A tryptophan, set on a helix near a run of acidic residues and cysteines, is the most distinctive feature of this binding site. It belongs to a transcription factor zinc-finger domain-containing protein from Stenotrophomonas, and the binder is an antibody Fv.

Target: MICPRCEQGEVLKAQVKERGVQIFVCDECDAVWFSFAAIGVSPFRDLERYLEEISVAPSWESISVDRHE

Starting design: VH: QVQLVQSGAEVKKPGSSVKVSCKASGGSFRNSAISWVRQAPGQGLEWMGGIVVRFGTTNYAQKFQGRVTITADESTSTAYMELSSLRSEDTAVYYCARRFLGLLGLRLGVPKRGFIWGQGTTVTVSS VL: QSALTQPASVSASPGQSITISCTGTSSDIGDDNTVSWYQQHPGKAPKLLIFDDSKRRSGVSHRFSGSKSGNTASLTISGLQAEDEADYYCASPLSDPEWVFGTGTKVTVL

Structure prediction before any mutation:
Amino acid sequence: MICPRCEQGEVLKAQVKERGVQIFVCDECDAVWFSFAAIGVSPFRDLERYLEEISVAPSWESISVDRHE
Amino acid sequence: QVQLVQSGAEVKKPGSSVKVSCKASGGSFRNSAISWVRQAPGQGLEWMGGIVVRFGTTNYAQKFQGRVTITADESTSTAYMELSSLRSEDTAVYYCARRFLGLLGLRLGVPKRGFIWGQGTTVTVSS
Amino acid sequence: QSALTQPASVSASPGQSITISCTGTSSDIGDDNTVSWYQQHPGKAPKLLIFDDSKRRSGVSHRFSGSKSGNTASLTISGLQAEDEADYYCASPLSDPEWVFGTGTKVTVL
């Protein structure tokens, strides 16, 4: 899915490794949604700010991208 | 939604300075690399310099080194470009252009995104 | 850093296809540098069409396609329409935030 915020990135299904929280994150601009239905409908969060709020290191290495159908 | 709005047109005398503002909306300003690009009448696009907002780090084209200063204010989501010692050949439209630079972008090292442009600011330098 | 080389102008009739080249050095355009393409109508700001060599920005017509081979990037406009008459620029990053732009190509629809 093309990111509705930056119009250039792909929104990936991913997890925050240390918390097991599922997120949908743009691979270009770091916009985050918490469900597929929310993408482009609900306000997004910034990945760095979200990770800081839940006390996870603000690094892409804290994220694992889902590759399964 | 992603939008850059620049300050209005300016008429300046040679030897003076101009400061153009660029207000960003539609996302985290901190996750921006802001470039300034000018276009003289009938000419192409010329990169002047830019800033990585998160770190405040700047880079300037050699042609403008010493005359251009680029800054960013996260509290107002606004970038600025100041060009000093103006000459008639500095008459141009000045654009700010934004590229997103989030945590993944910082890791990858090679920019893969293009610019979203402000509307431009006409600066006329005449004696 | 020198500008990327583009043809000054290209023209064709409606419905035809055109290709605009953008040539640099390996330090400007190569395997590790990505190219973006911008459309600029008279009196307006540039508009992003293509990024990452060949990816279309959301909402850009599939008539626009980008490619890159060696030190040359190409923008192809198929099914040329009157509204495609504009100036076209390529750009490539050198480092953040440093960029280089092409010399520009004026497209005329006959």
């Amino acid at each position: 899915m093309i990111c509705p915020r930056c119009e250039q990135g792909e929104v990936l299904k991913a997890q925050v490794k240390e918390r097991g929280v599922q997120i949908f994150v743009c691979d270009e601009c770091d916009a985050v949604w918490f469900s597929f239905a929310a993408i482009g409908v609900s306000p997004f969060r910034d990945l760095e700010r979200y990770l800081e709020e839940i006390s996870v290191a603000p690094s892409w290495e804290s994220i694992s991208v889902d590759r399964h159908e | 939604q992603v939008q850059l709005v620049q300050s209005g047109a300016e008429v300046k005398k040679p030897g003076s300075s101009v400061k153009v503002s660029c207000k960003a909306s539609g996302g985290s300003f901190r996750n921006s690399a802001i470039s300034w690009v000018r276009q003289a009448p009938g000419q192409g696009l010329e990169w002047m310099g830019g800033i990585v907002v998160r770190f405040g780090t700047t880079n300037y084209a050699q042609k403008f080194q010493g005359r251009v200063t680029i800054t960013a204010d996260e509290s107002t989501s606004t970038a600025y470009m100041e060009l000093s010692s103006l000459r008639s050949e500095d008459t141009a439209v000045y654009y700010c252009a934004r590229r997103f630079l989030g945590l993944l972008g910082l890791r990858l090292g090679v920019p893969k995104r293009g610019f979203i442009w402000g509307q431009g600011t006409t600066v006329t330098v005449s004696s | 850093q020198s500008a990327l080389t583009q043809p000054a102008s290209v023209s064709a009739s409606p419905g035809q296809s055109i290709t605009i080249s953008c040539t640099g050095t390996s330090s400007d355009i190569g395997d590790d540098n990505t190219v973006s393409w911008y459309q600029q109508h008279p009196g307006k700001a540039p508009k992003l069409l293509i990024f990452d060599d060949s990816k279309r920005r959301s909402g850009v017509s599939h008539r626009f396609s980008g490619s890159k081979s060696g030190n040359t990037a190409s923008l192809t406009i198929s099914g040329l329409q009157a509204e495609d008459e504009a100036d076209y620029y390529c750009a490539s990053p050198l480092s953040d935030p440093e960029w280089v732009f092409g010399t520009g190509t004026k497209v005329t629809v006959l």

Every structure and outcome here is a computer prediction, with nothing measured. Binder residues carry H: or L: for the heavy or light chain, target residues have no prefix, and numbering runs sequentially along each chain.

At the start, the CDR-H3 loop lays H:Phe100 against Cys6 and Cys29, rests H:Leu104 on Trp60 and pairs H:Arg113 with Glu28. Further salt bridges join H:Arg54 in CDR-H2 to Glu48 and L:Arg57 in CDR-L2 to Glu7. Each variant is built on the running best.

Problem: Would H:Arg30Asn, H:Leu103Glu and H:Gly114Thr strengthen how the binder grips the target?

Solution: No, the predicted grip weakens. H:Arg30 in CDR-H1 only grazes Glu48, while H:Leu103 packs against it and hydrogen-bonds through its backbone to Asp30. The H:Gly114 backbone bonds to Gln8. The variant cannot be placed reliably, but a glutamate between Asp30 and Glu48 would plausibly be repelled.

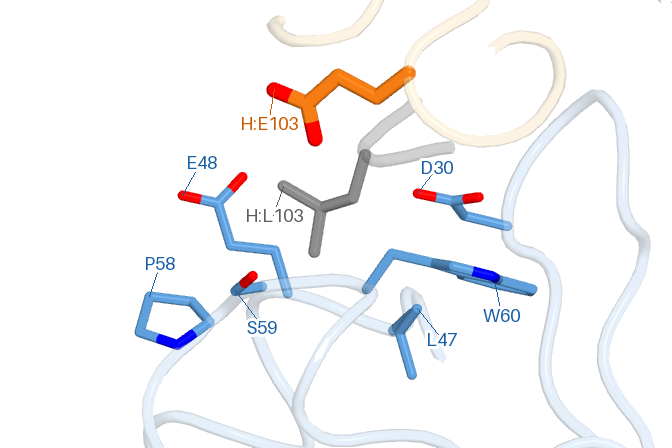
H:Leu103Glu laid onto the earlier pose, with the old side chain gray, the new one orange and target residues, including Asp30 and Glu48, blue. In every panel, a dashed line is a polar contact in that particular model; a bond that most other predictions lack is treated as absent in the text.

Problem: If we introduced H:Asn31Phe, H:Arg54Tyr and L:Phe51Arg, should we expect the binder to improve?

Solution: No, expect a decline. H:Asn31 brushes Cys29 and Glu48, H:Arg54 pairs with Glu48, and framework residue L:Phe51 rests on Gln8. The new contacts are uncertain, though tyrosine's inability to form that salt bridge may contribute.

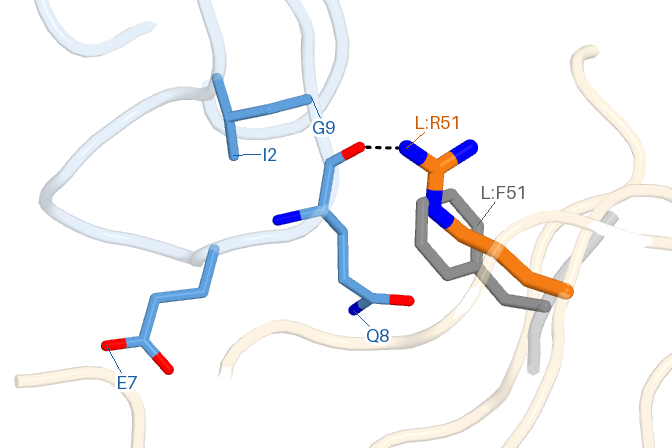
L:Phe51Arg beside Glu7, Gln8 and Gly9.

Problem: Briefly: H:Phe100Asn, H:Arg113Phe, H:Gly114Glu and binding?

Solution: Predicted to impair it. These CDR-H3 edits remove the ring on the cysteines, take away Glu28's positive partner and add an acid near Gln8. No dependable pose emerges, but less packing and more negative charge seem a poor match for this acidic surface.

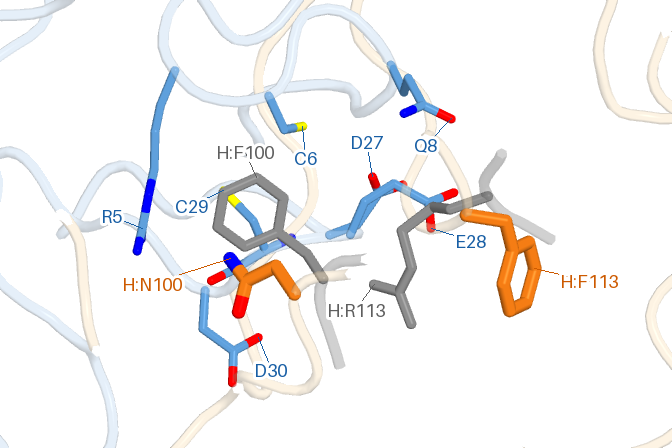
H:Phe100Asn and H:Arg113Phe laid onto the earlier pose, near Cys6, Gln8, Glu28 and Cys29.

Problem: How would H:Phe100Arg and H:Gly114Thr change the binder's engagement with the target?

Solution: They weaken modelled engagement. The resulting geometry is unresolved. Charged arginine may suit the cysteine sulfurs less than phenylalanine does, or branched threonine may strain the backbone that bonds to Gln8.

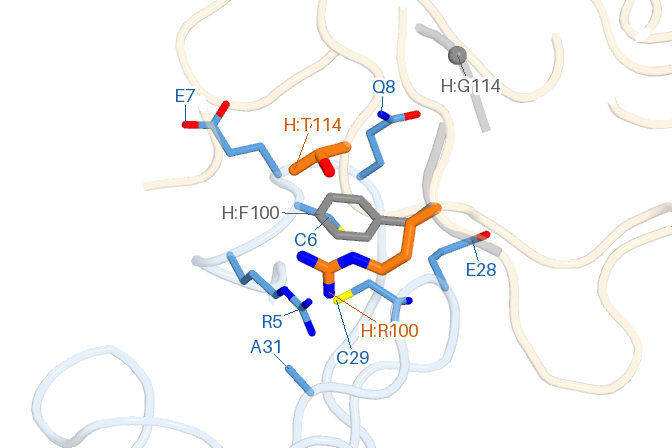
H:Phe100Arg and H:Gly114Thr laid onto the earlier pose, near Cys6, Gln8 and Cys29.

Problem: Is the variant with H:Arg107Gly and H:Val110His a stronger or weaker binder than the running best?

Solution: Stronger, by prediction, and both edits carry forward. Neither original CDR-H3 residue holds a steady contact. Now H:His110 packs against Asp27, H:Gly107 skims Trp60, and framework residue H:Val2 reaches Cys6. A polar ring plausibly suits the aspartate, though shedding an idle arginine may also help.

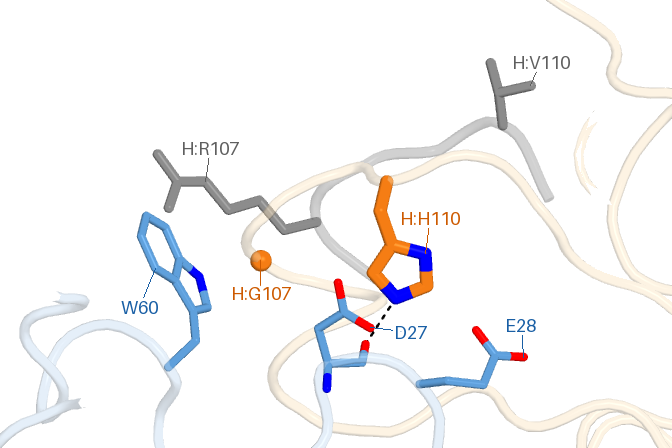
H:Val110His and H:Arg107Gly near Asp27, Glu28 and Trp60, with the old binder laid onto the new pose.

Problem: Is the variant with H:Leu104Val, H:Gly105Ala and H:Pro111Lys expected to keep, gain or lose binding?

Solution: It is expected to gain, and becomes the running best. H:Val104 keeps leucine's packing against Val25 and Asp27 and its backbone bond to Asp30, while trading Leu47 for Trp60. H:Ala105 turns a glancing contact with Asp27 into a backbone-to-backbone hydrogen bond, perhaps because alanine steadies the loop. Neither residue at H:111 engages the target steadily. Elsewhere, H:Asn31 gains a bond to Asp30, while H:Leu103 leaves Pro58 and H:Arg113 stops packing against Gln8.

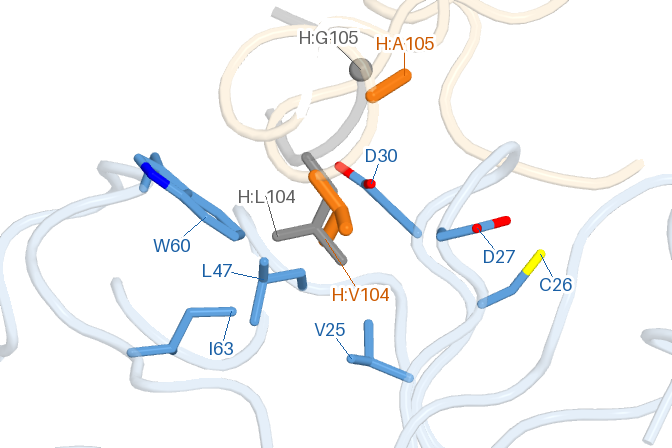
H:Leu104Val and H:Gly105Ala among Val25, Asp27, Asp30 and Trp60.

Problem: Would H:Phe100Arg, H:Gly107Ile and H:Leu108Ser strengthen the binder's grip?

Solution: No, the computed grip is far weaker. H:Arg100 forms a salt bridge with Glu28 but abandons the cysteines. H:Ile107 meets Trp60, Ile63 and Ser64, while H:Ser108 leaves Trp60 for Val65 and Arg67. The binder shifts, losing backbone bonds to Asp30 and Asp46. The new contacts apparently cannot repay the loss of the old arrangement.

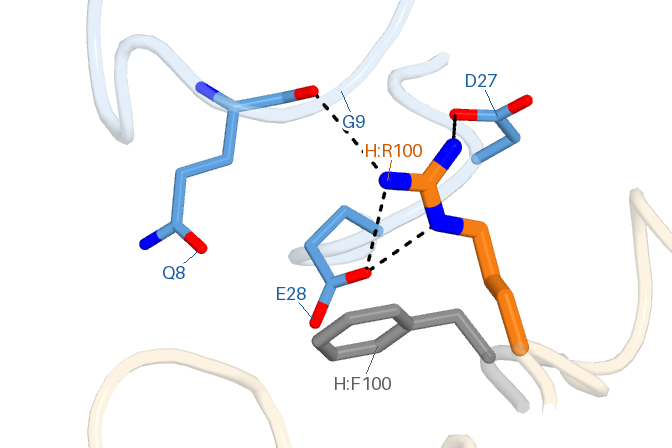
H:Phe100Arg near Asp27 and Glu28, with the old binder laid onto the new pose.

Problem: If we introduced H:Phe100Leu and H:Gly107Phe, should we expect an improvement?

Solution: No, expect a steep decline. H:Leu100 still touches Cys6, Glu28 and Cys29, H:Phe107 settles against Trp60, and H:Gly102 gains a backbone bond to Glu28. Against that, H:Val2 loses Arg5 and L:Ser58 loses its backbone bond to Glu7. These contacts do not explain so large a drop.

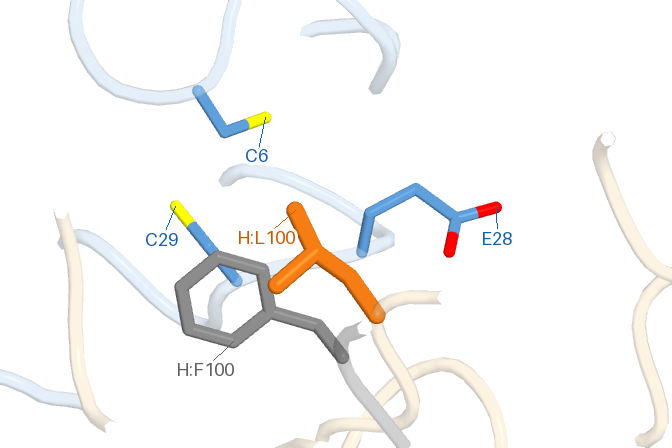
H:Phe100Leu beside Cys6, Glu28 and Cys29.

Problem: Briefly: H:Arg54Lys, H:Phe100His, H:Leu103Phe and binding?

Solution: Predicted to impair it severely. With no trustworthy pose, the reasons are tentative. Lysine keeps the charge facing Glu48 but has less reach, histidine puts a more polar ring by the cysteines, and phenylalanine may crowd the space H:Leu103 fills between Leu47, Glu48 and Ser59.

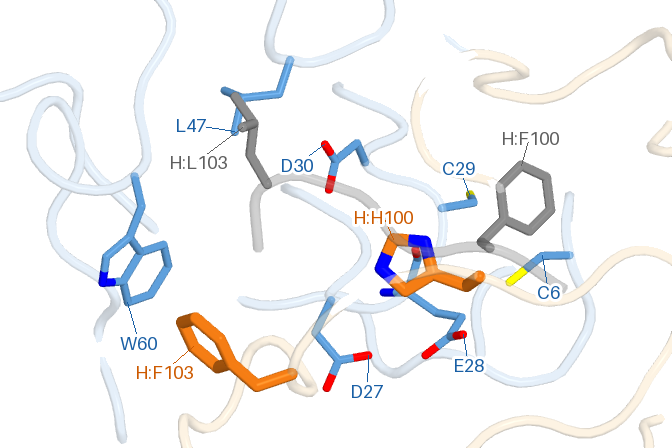
H:Leu103Phe and H:Phe100His laid onto the earlier pose, near Cys6, Cys29, Asp30 and Leu47.

Problem: How would H:Arg54Leu and H:Phe100Lys change engagement with the target?

Solution: Modelled engagement weakens greatly. Leucine cannot keep the salt bridge to Glu48, and lysine brings a flexible, charged chain where a flat ring covers the cysteines. Either could be costly, but the variant's placement is too uncertain to tell.

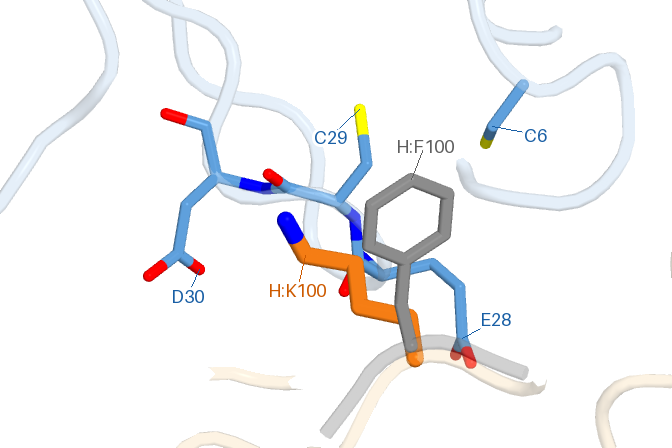
H:Phe100Lys laid onto the earlier pose, near Cys6, Glu28 and Cys29.

Problem: Is the variant with H:Gly102His, H:Leu103Tyr and L:Arg57Asn stronger or weaker than the running best?

Solution: Far weaker, by prediction. H:Gly102 lies lightly against Glu28 and Asp30, and H:Leu103 bonds to Asp30, so rings here may push the loop away. Asparagine also forfeits the salt bridge to Glu7. The new contacts themselves remain undetermined.

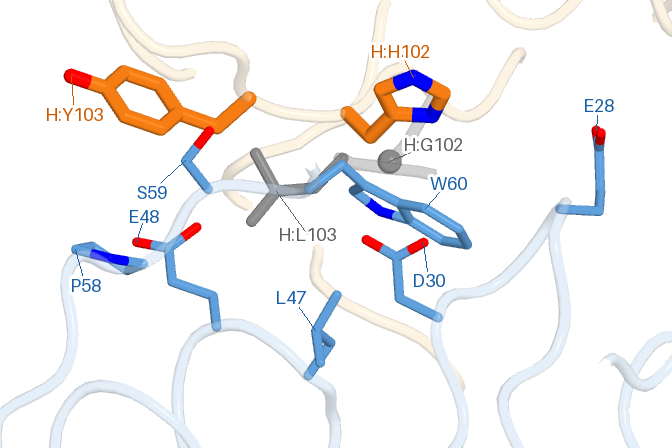
H:Leu103Tyr and H:Gly102His near Glu28, Asp30, Leu47 and Glu48.

Problem: Should we expect the variant with H:Gly107Trp, L:Arg57Lys and L:Trp99Gln to keep, gain or lose binding?

Solution: Expect a gain, and all three edits carry forward. Where glycine hardly reaches Trp60, H:Trp107 spreads across Leu47, Pro58, Ser59, Trp60 and Ile63. L:Lys57 preserves the Glu7 salt bridge, and L:99 in CDR-L3 has no lasting contact before or after.

Elsewhere, H:Arg99 pairs with Glu28, H:Gly102 bonds to that residue's backbone and H:His110 bonds to the backbone of Asp27. H:Leu103 gives up Leu47 and Ser59, and H:Val104 gives up Trp60. A broad indole on a largely nonpolar patch is the likeliest explanation, although the edit is not tested alone.

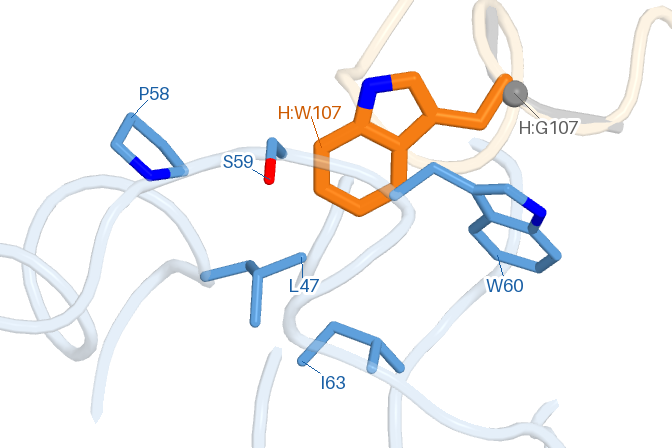
H:Gly107Trp with Leu47, Pro58, Ser59, Trp60 and Ile63.

Problem: Would H:Leu103Gln, H:Ala105Tyr and H:Gly114Ile strengthen the grip?

Solution: No, the predicted grip weakens sharply. The original residues use their backbones to bond to Asp30, Asp27 and Gln8, respectively. The variant finds no convincing position, possibly because bulk at H:105 and H:114 obstructs that close approach, or because glutamine packs less well than leucine.

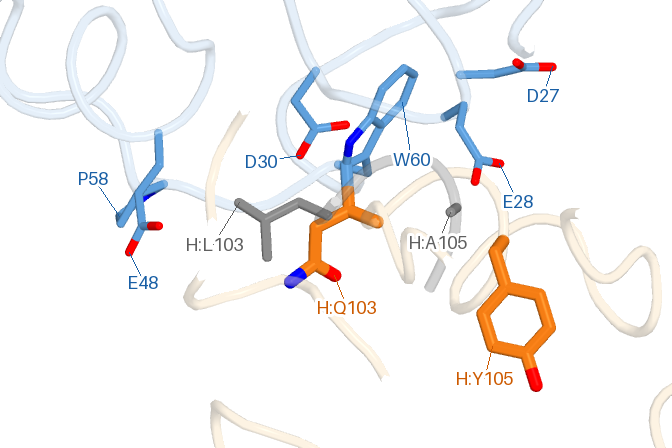
H:Leu103Gln and H:Ala105Tyr near Asp27, Asp30 and Glu48.

Problem: If we introduced H:Ala105Ser and H:Trp107Leu, should we expect the binder to improve?

Solution: No, expect a decline. Serine keeps the backbone bond to Asp27, but H:Leu107 covers only Trp60 and Ile63. H:Leu103 recovers Leu47 and Ser59, while H:Leu108 loses Trp60, H:His110 its bond to Asp27 and H:Arg113 its packing against Gln8. Leucine seems too small to stand in for the indole.

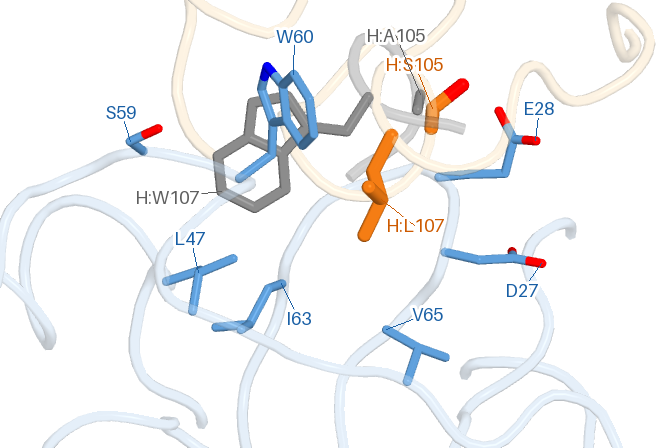
H:Trp107Leu and H:Ala105Ser near Asp27, Leu47, Trp60 and Ile63.

Problem: Briefly: H:His110Glu, H:Gly114His, L:Phe51Gln and binding?

Solution: Predicted to impair it. H:His110 hydrogen-bonds to Asp27 and Glu28, whereas glutamate puts a like charge beside Asp27, probably offsetting its new salt bridge to Arg67. H:His114 keeps the Gln8 bond and adds packing, and L:Gln51 swaps Gln8 packing for a bond to the Glu7 backbone. Also lost are a salt bridge from H:Arg30 to Glu48 and hydrogen bonds from H:Asn31 to Asp30 and H:Arg113 to Gln8.

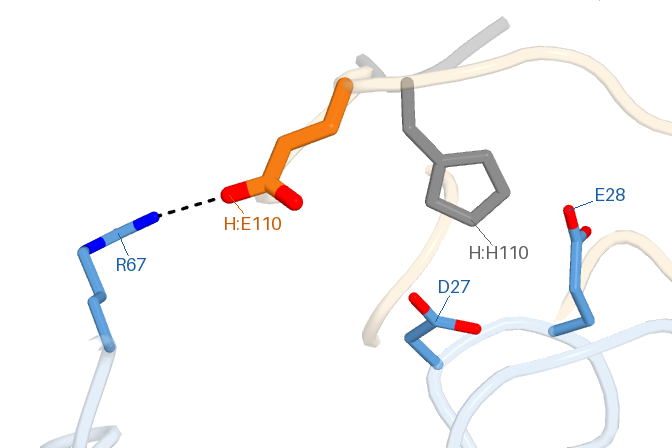
H:His110Glu with Asp27, Glu28 and Arg67.

Problem: How would H:Ser28Asn, H:Val104Asn and H:Trp107Val change engagement?

Solution: Computed engagement falls steeply. H:Asn28 in CDR-H1 still touches Asp46 but lacks serine's backbone bond. H:Asn104 exchanges Val25 packing and the Asp30 bond for Trp60 packing and a bond to Asp27, while H:Val107 has no steady hold on the target. H:Phe100 loses Glu28, H:Ala105 its Asp27 bond and H:Leu108 its Trp60 contact, suggesting that the loop loosens without its nonpolar supports.

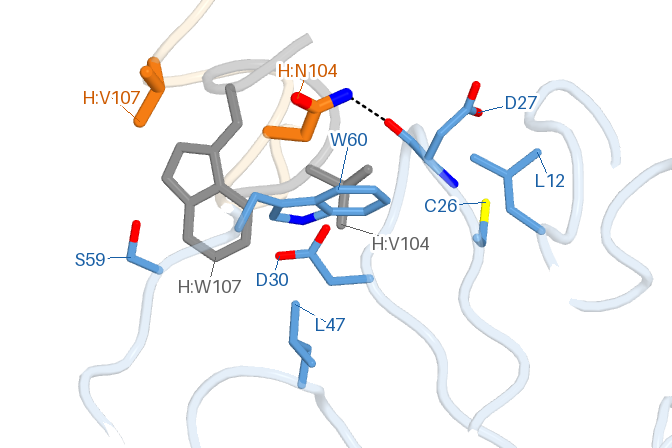
H:Val104Asn and H:Trp107Val near Asp27, Asp30, Leu47 and Trp60.

Problem: Is the variant with H:Gly27Asn, H:Asn31Leu and H:Leu108Ile stronger or weaker than the running best?

Solution: Weaker, by prediction. H:27 stays peripheral, near Arg5. H:Leu31 cannot reproduce asparagine's hydrogen bond to Asp30, and H:Ile108 slips off Trp60 to graze Asp27. H:Val2 also loses Arg5, H:Ser28 its Asp46 bond and H:Val104 its Val25 contact. These losses probably add up.

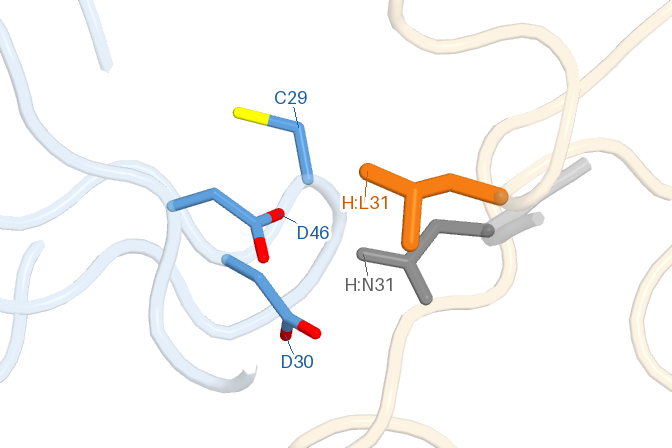
H:Asn31Leu beside Cys29, Asp30 and Asp46.

Problem: Is the variant with H:Trp107Ile, L:Lys57Arg and L:Ser58Asn expected to keep, gain or lose binding?

Solution: It is expected to lose a great deal. Both light-chain positions keep their Glu7 contacts, but H:Ile107 holds only Trp60. H:Gly102 loses its backbone bond to Glu28, while H:Val2 picks up Cys6 and H:Leu103 picks up Pro58. The shrunken footprint at H:107 is the most plausible cause.

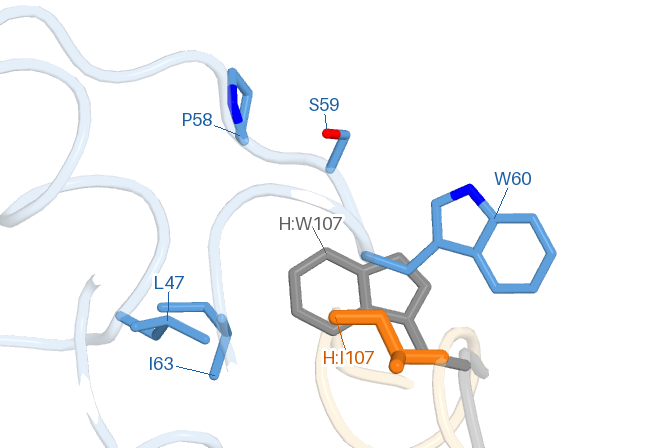
H:Trp107Ile with Leu47, Pro58, Ser59, Trp60 and Ile63.

The overall best design carries H:Leu104Val, H:Gly105Ala, H:Arg107Trp (by way of glycine), H:Val110His, H:Pro111Lys, L:Arg57Lys and L:Trp99Gln. It is predicted to bind far better than the start, with a confidently modelled interface.

Final design: VH: QVQLVQSGAEVKKPGSSVKVSCKASGGSFRNSAISWVRQAPGQGLEWMGGIVVRFGTTNYAQKFQGRVTITADESTSTAYMELSSLRSEDTAVYYCARRFLGLVALWLGHKKRGFIWGQGTTVTVSS VL: QSALTQPASVSASPGQSITISCTGTSSDIGDDNTVSWYQQHPGKAPKLLIFDDSKRKSGVSHRFSGSKSGNTASLTISGLQAEDEADYYCASPLSDPEQVFGTGTKVTVL

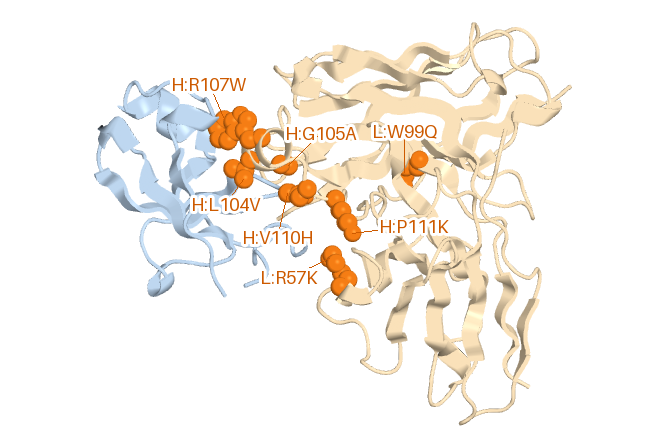
The whole final complex, with the target pale blue, the binder pale orange and side chains that differ from the start as orange spheres.

So what does this target want? Because the edits come in groups, each preference is an inference. The predictions favor a CDR-H3 that covers the nonpolar patches, with tryptophan at H:107 around Trp60, leucine at H:108 beside it, and phenylalanine at H:100 on Cys6 and Cys29. Between them, H:Gly102, H:Leu103, H:Val104 and H:Ala105 form a stretch of small or aliphatic residues whose backbone bonds to Asp27, Glu28 and Asp30.

Around the target's acids, the predictions favor positive charges and hydrogen-bonding side chains. H:Arg99, H:His110 and H:Arg113 serve the Asp27 and Glu28 pair, H:Asn31 meets Asp30, H:Arg30 and H:Arg54 meet Glu48, and lysine or arginine at L:57 meets Glu7.

They disfavor variants that add acids near this negative surface, replace H:Phe100, shrink H:Trp107 to an aliphatic side chain, crowd H:102 through H:105 with rings, or give up the glycine at H:114 beside Gln8.